Designing a minibinder against an EfeO-type cupredoxin-like domain

The binder covers a surface of loops and neighbouring strands on an EfeO-type cupredoxin-like domain-containing protein from Euryarchaeota. The site includes a loop rich in serine and alanine, and a second loop that mixes polar and hydrophobic side chains.

Target sequence: MTPDTAAAQAARSVTINIVAVDMAFDTDTITVPAGAEVTINLDNQDDSVPHNVSFYTDSSAARAIFIGDLITGPDKVTQTFTAPAEPGTYFFQCDVHPFMSGAFIVE

Starting binder sequence: NEYEEAREWLFRNKSFEELREASIEAVVELMRERGIEDPTREKAIEYLNRQFERIVGKPFTELSEEEFKRAVREAGMFAPAFMVYKGEYLAAQ

Predicted structure:
């Protein structure tokens, strides 16, 4: 195992568990390593209410990083995407209830 | 549920034009809450066109009444606009 391979393993994967309930996410911040493979586990506990989690470069939602699937609660979905290579503060929201939002921190 | 009841009340009690205008007003307010500089009606319409195209495959300004109602029922795209009519809905209950 070379040093490059070991560093790649350490930096490449993160699992984020996020709950949607009572029209709110259980966190206002998601933090991941730059360039990581991000696994998002969304648990939508709002009966008969659709939610998703989508990631954008900023709060205008003009440029998407990853658009999550809508699921109608109660239900769960697991989705994977690659985080930006550039560290910084980005943005996430539920696209259908955009007051449900927060900071996507890449470091 | 309560969200479905409020939605159907709005569809019975507001015109398509009123519902579209409420959606625009809600996004202007959203932009203010996010600290977006100069949150104009035009920027709110651009946001709605992007989001409706991303989620239901068609820009907000191009939807027929039936397409709009389907987008709201199936995808929930109208949820921010409930804030515009929340007081009126609750008073009618």
């Amino acid at each position: 195992m070379t040093p490059d391979t070991a560093a790649a393993q350490a930096a490449r994967s993160v699992t984020i568990n996020i709950v949607a309930v009572d029209m709110a996410f259980d966190t206002d911040t998601i933090t991941v390593p730059a360039g990581a493979e991000v696994t998002i586990n969304l648990d939508n506990q709002d009966d008969s209410v659709p939610h998703n989690v989508s990631f954008y470069t900023d709060s205008s939602a003009a440029r998407a990083i990853f658009i999550g699937d809508l699921i109608t609660g109660p239900d769960k979905v697991t989705q994977t995407f690659t985080a930006p290579a550039e560290p910084g503060t980005y943005f996430f929201q539920c696209d259908v209830h955009p007051f449900m939002s927060g900071a996507f921190i890449v470091e | 549920n309560e969200y479905e009841e409020a939605r159907e009340w709005l569809f019975r009690n507001k015109s398509f034009e009123e519902l579209r205008e409420a959606s625009i007003e809600a996004v202007v307010e959203l932009m203010r809450e996010r600290g977006i500089e100069d949150p104009t009606r035009e920027k709110a319409i651009e946001y709605l066109n992007r989001q409706f195209e991303r989620i239901v495959g068609k820009p907000f300004t191009e939807l027929s009444e039936e397409e709009f109602k389907r987008a709201v029922r199936e995808a929930g795209m109208f949820a921010p606009a409930f804030m515009v009519y929340k007081g009126e809905y609750l008073a009618a209950q």

The binder is a helical protein of 93 residues. Its helices 2 and 3 meet the target's Ser59–Ala62 stretch and the region from Gln93 to Pro98, while helix 5 lies against target His97 and Pro98. All structures here are predicted, and all effects on binding are computed from them rather than measured. Each step makes one or more replacements in the baseline, the best design so far.

1. R50I replaces a binder arginine in helix 3 that hydrogen-bonds to the backbone of target Ser60 and rests against Ala62. The variant is expected to be a weaker binder and is dropped. Ile50 only grazes target Ala61, although binder Arg54 gains contact with target Ile67. Isoleucine's side chain cannot donate a hydrogen bond, which probably explains the loss.

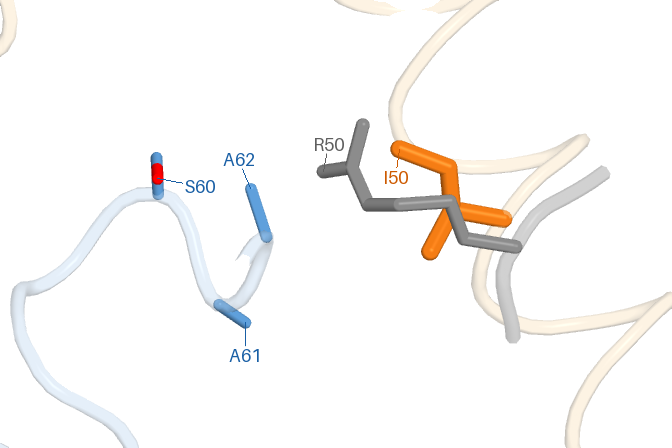
R50I beside target Ser60, Ala61 and Ala62, with the old side chain gray, the new one orange and target residues blue. Dashes in these pictures mark polar contacts in a single prediction; a bond that most other predictions lack is treated as absent in the text.

2. R34S, I55L and A75S come together. Binder Arg34, in helix 2, hydrogen-bonds to target Gln93 and the backbones of Ser59 and Pro98, and leans on Phe91. Binder Ile55 (helix 3) meets target Asp95, while Ala75 (helix 4) brushes target Pro50, Leu70 and Val96. A far weaker binder is expected, and the baseline stays. No reliable bound arrangement emerges. Losing the arginine's network is a plausible cause, but no replacement is isolated.

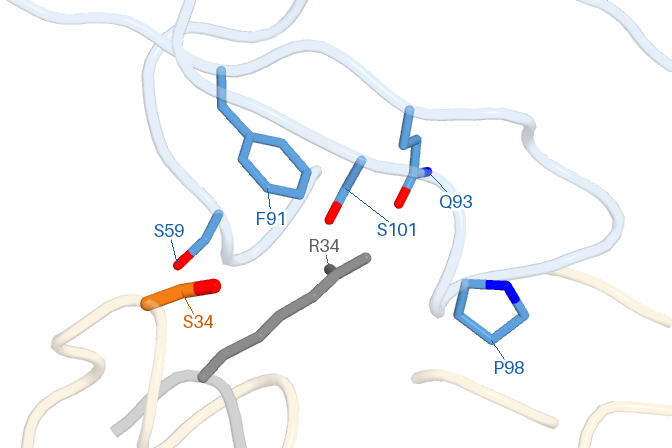
R34S with target Ser59, Phe91, Gln93 and Pro98.

3. R54E reverses the charge of a binder residue in helix 3 that hydrogen-bonds to the backbone of target Ala61 and Ala62. This design is expected to be a much weaker binder and is discarded. Glu54 hardly reaches target Ile67, and binder Gln51 loses its bond to target Asp95. Binder Ile55 and Met83 gain contacts with target Val96 and Phe99, respectively. The likely problem is that glutamate cannot donate to backbone carbonyls.

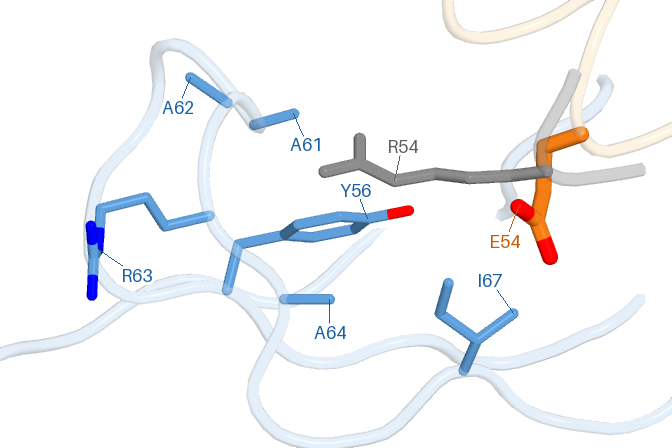
R54E with target Ala61, Ala62 and Ile67.

4. Q51R alters the binder's helix 3 glutamine, which hydrogen-bonds to target Tyr56 and Asp95. The baseline holds, since the variant is expected to be a far weaker binder. It cannot be placed on the target with confidence. Arginine might seem a good partner for aspartate, but it may be too long for this space.

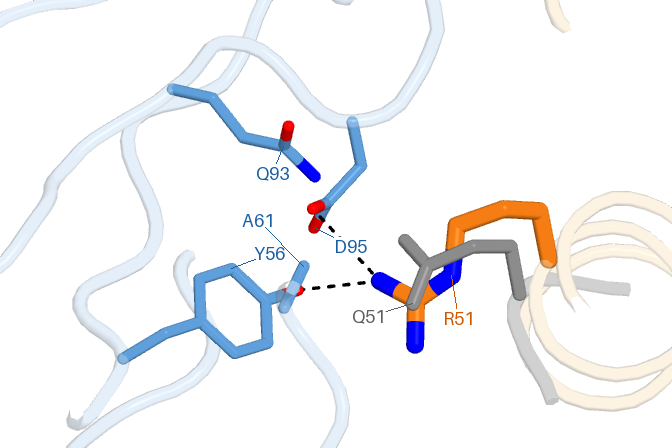
Q51R with target Tyr56, Gln93 and Asp95.

5. Y47G removes a binder side chain in helix 3 that lies against target Ala61 and hydrogen-bonds to Gln93. The expectation is a much weaker binder, so tyrosine stays. The modelled complex is too uncertain to supply new contacts. Glycine offers neither ring nor hydroxyl, and may also loosen the helix.

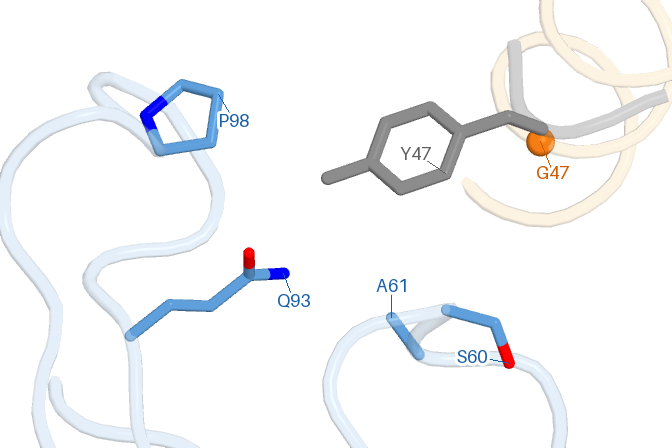
Y47G laid onto the earlier design's pose, with target Ser60, Ala61, Gln93 and Pro98.

6. M31Y changes a binder methionine in helix 2 that has no consistent target contact. The result is expected to be a stronger binder and becomes the baseline. Tyr31 sits against target Ser60 and hydrogen-bonds to its backbone. The rigid ring probably holds the hydroxyl within reach of the loop, adding an attachment where there was none.

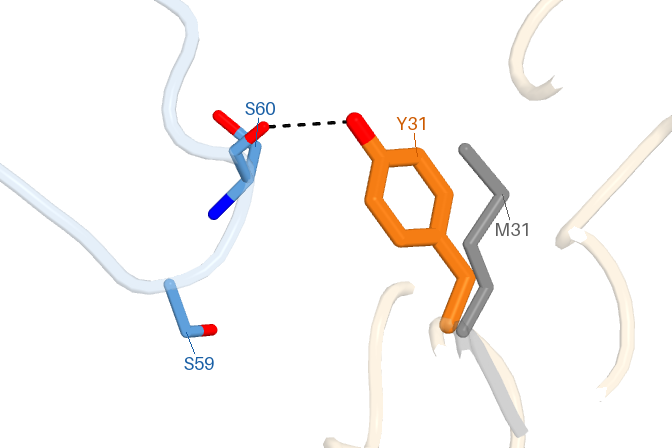
M31Y with target Ser59 and Ser60.

7. Y3W, A79Y and M83R are combined. In the baseline, binder Tyr3 (helix 1) skims target Ser48, Pro50 and His97. In binder helix 5, Ala79 meets target His97 and Met83 has no steady partner. The variant is expected to be about as strong a binder as the baseline and is not adopted. Tyr79 spreads across target Met23, His97 and Phe99, but Trp3 and Arg83 make no lasting contact, and binder Asn1 loses a hydrogen bond to target Ser48. Gains and losses may cancel.

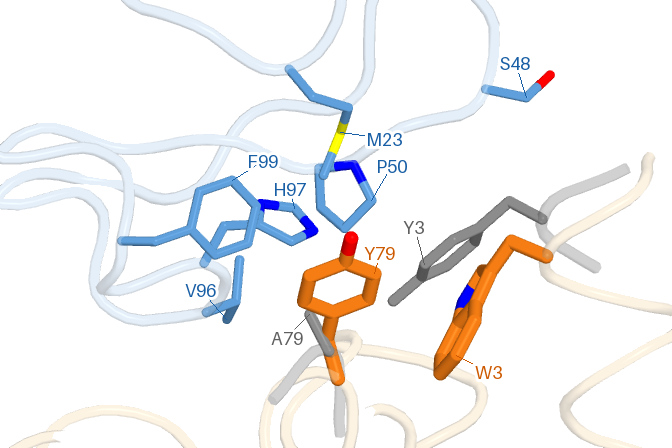
A79Y and Y3W with target Met23, Ser48, His97 and Phe99.

8. Y31H, I36V and Y47M affect binder Tyr31 and the loop residue Ile36, both against target Ser60, and binder Tyr47, against target Ala61 and Gln93. Expected to be a far weaker binder, this design is set aside. His31 only brushes target Ser59 and Ser60, Val36 contacts both, and Met47 meets target Pro98. Binder Arg34 and Gln51 gain backbone-involving hydrogen bonds, but binder Asn1, Arg50 and Gln51 lose bonds to target Ser48, Ser60 and Tyr56, respectively. Removing both tyrosine hydroxyls may unsettle the polar network, though their separate effects are unknown.

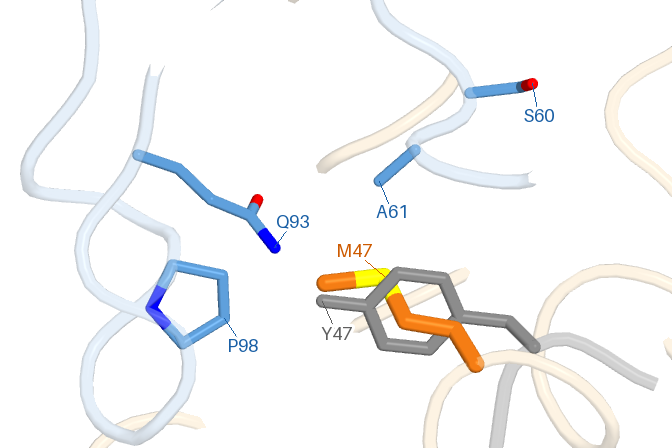
Y47M with target Ala61, Gln93 and Pro98.

9. Y31I, R50K and A75D change binder Tyr31, bonded to the backbone of target Ser60, binder Arg50, now bonded to that of Ser60 and Ala61, and binder Ala75, near target Pro50, Leu70 and Val96. The combination is expected to be a much weaker binder and is not kept. Ile31 loses contact, Lys50 merely grazes target Ala62, and Asp75 skims target Leu70 and Val96. Some packing appears elsewhere, but binder Pro80 loses its hold on target Pro98. Both the missing backbone bonds and a charge beside hydrophobic residues could contribute.

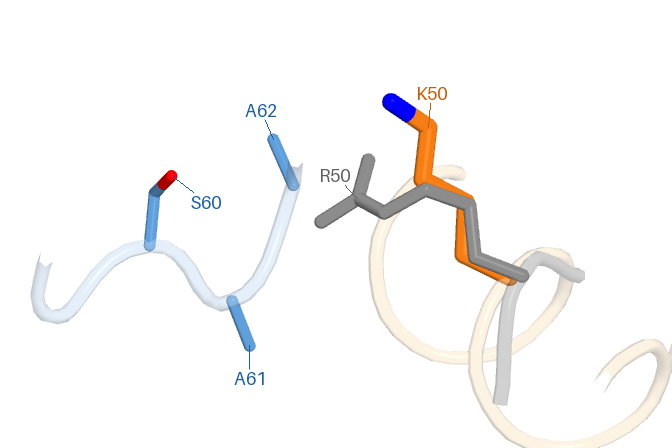
R50K with target Ser60, Ala61 and Ala62.

10. Y3W alone enlarges the binder ring that lightly touches target Ser48, Pro50 and His97. Expected binding is essentially unchanged, and the baseline keeps tyrosine. Trp3 finds no steady partner, and binder Asn1 loses its bond to target Ser48, suggesting that this edge of the interface contributes little.

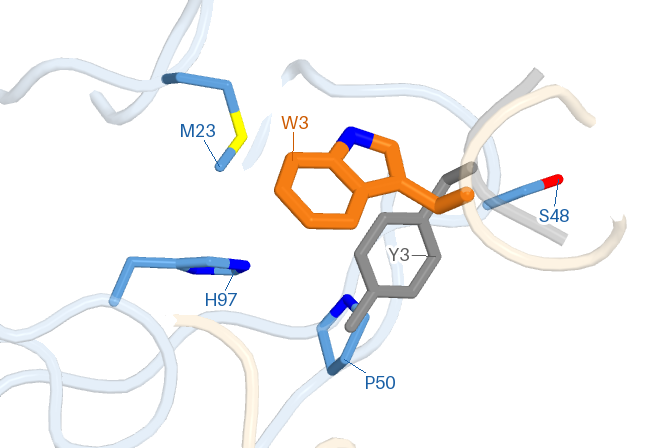
Y3W with target Ser48, Pro50 and His97.

11. L30V, Y47R and R54K replace binder Leu30 (helix 2), which rests on target Pro98, binder Tyr47, which meets target Ala61 and Gln93, and binder Arg54, which bonds to the target backbone at Ala61 and Ala62. A far weaker binder is expected, leaving the baseline in place. With no dependable model of the complex, the cause is uncertain, although the loss of Tyr47 and Arg54 would fit steps 3 and 5.

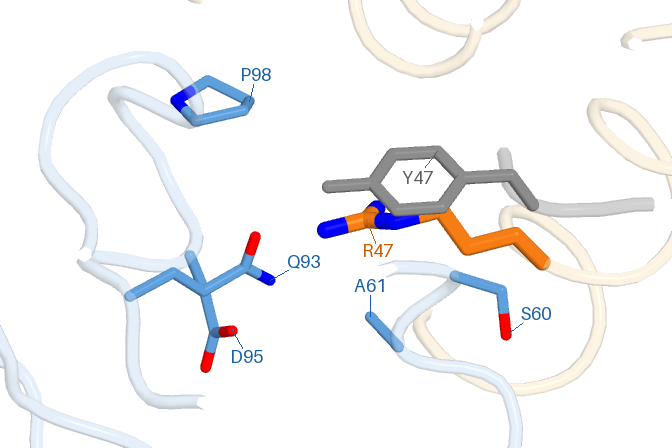
Y47R with target Ala61, Gln93, Asp95 and Pro98.

12. R54Y puts a ring in place of the binder arginine bonded to the backbone of target Ala61 and Ala62. This variant is expected to be a weaker binder and is dropped. Tyr54 lies against target Ile67 without those bonds, and binder Ile55 loses its packing against target Asp95. Hydrophobic contact seems an incomplete substitute for arginine's hydrogen bonds.

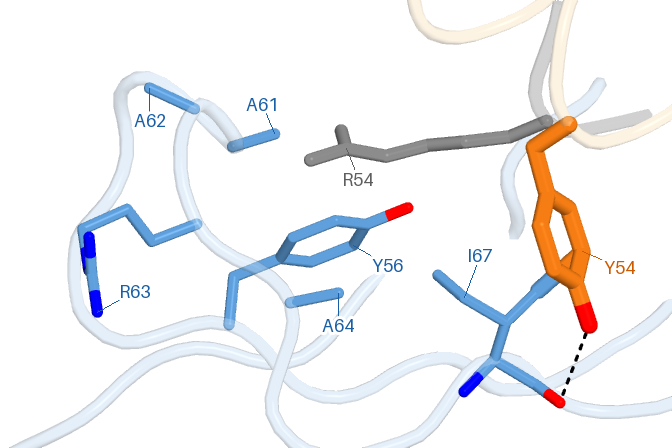
R54Y with target Ala61, Ala62 and Ile67.

13. Y3W, M77L and A79Y involve binder Tyr3, skimming target Ser48, Pro50 and His97, binder loop residue Met77, brushing target Asp95 and Val96, and binder Ala79, against target His97. This design is expected to be a stronger binder, and all three replacements enter the baseline. Tyr79 again covers target Met23, His97 and Phe99, Leu77 keeps the same light contacts, and Trp3 has no steady one. Binder Asn1 again loses its bond. Comparison with step 7 suggests that Leu77 helps, or that Arg83 masked a gain from Tyr79. The contacts do not settle which.

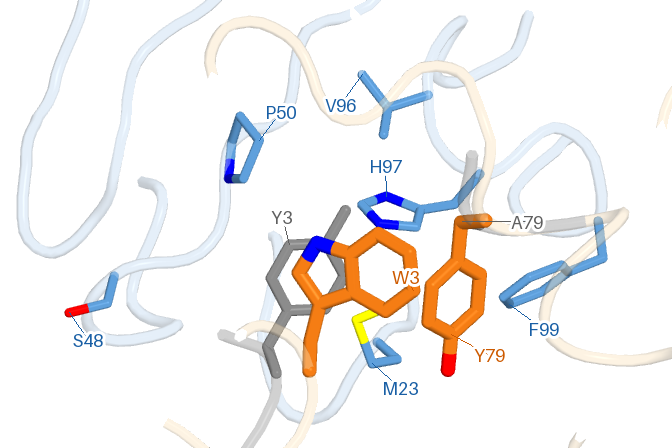
A79Y and Y3W with target Met23, Pro50, His97 and Phe99.

14. P80A replaces the binder proline in helix 5 that sits against target Pro98. The expectation is a weaker binder, so proline stays. Ala80 makes no consistent contact, probably because a methyl group cannot match the nonpolar surface of the ring.

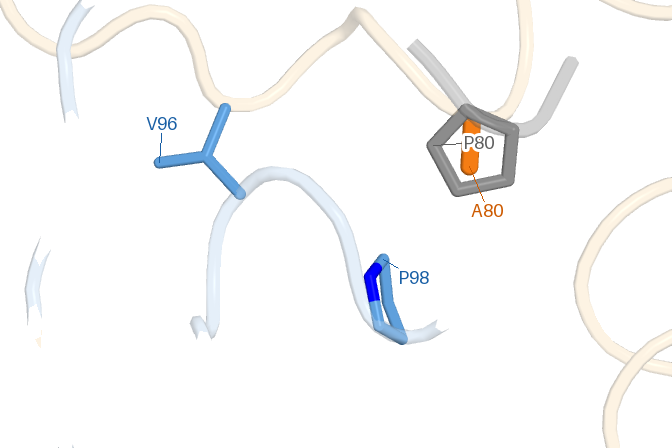
P80A with target Val96 and Pro98.

15. R20K, A75Y and M83R change binder Arg20 (helix 2) and Met83, neither in steady target contact, and binder Ala75, which grazes target Pro50, Leu70 and Val96. The variant is expected to be a weaker binder and is discarded. Tyr75 settles against target Leu70, while Lys20 and Arg83 remain unengaged. These contacts do not explain the decline.

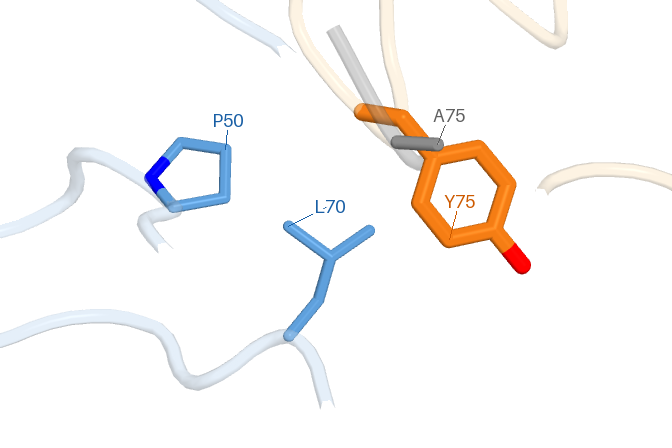
A75Y with target Pro50 and Leu70.

16. Y79R exchanges the binder tyrosine that covers target Met23, His97 and Phe99. A weaker binder is expected, and the baseline stands. Arg79 retains only the contact with His97, suggesting that an aromatic ring suits this largely hydrophobic patch better than a flexible, charged chain.

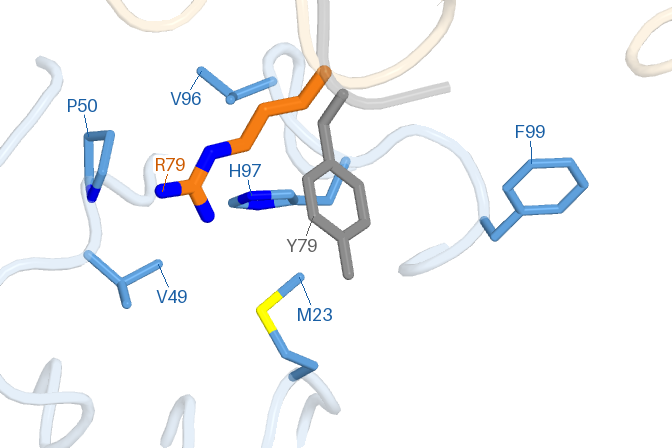
Y79R with target Met23, His97 and Phe99.

The best design comes from step 13 and carries Y3W, M31Y, M77L and A79Y. It is expected to be a far stronger binder than the starting design, and its interface is predicted with confidence.

Final binder sequence: NEWEEAREWLFRNKSFEELREASIEAVVELYRERGIEDPTREKAIEYLNRQFERIVGKPFTELSEEEFKRAVREAGLFYPAFMVYKGEYLAAQ

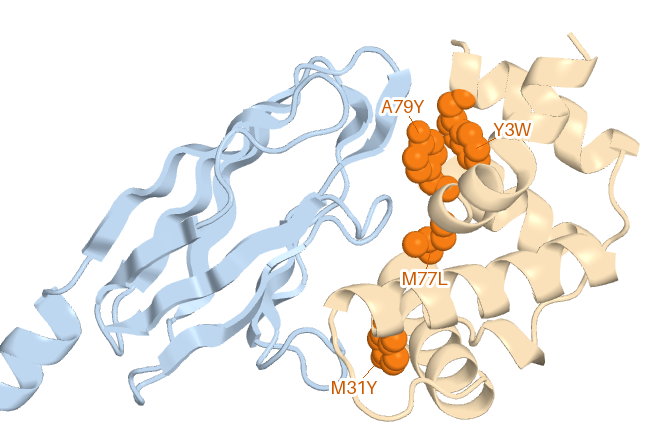
The final complex, with the target pale blue, the binder pale orange and side chains that differ from the start as orange spheres.

The predictions favor a binder that offers hydrogen-bond donors to the backbone of target Ser59–Ala62, using tyrosine at binder position 31 and arginines at 34, 50 and 54. Beside these, they favor binder Tyr47 and Gln51 as polar partners for target Gln93, Tyr56 and Asp95. Over target Met23 and His97–Phe99, they favor nonpolar packing from binder Pro80 and an aromatic ring at 79, with Leu30 and Leu77 retained but never tested alone. Binder position 3 accepts either tyrosine or tryptophan. The predictions argue against shortening the backbone-binding side chains or trading their bonds for hydrophobic bulk, and against glycine at 47, glutamate at 54, and arginine at 51 or 79.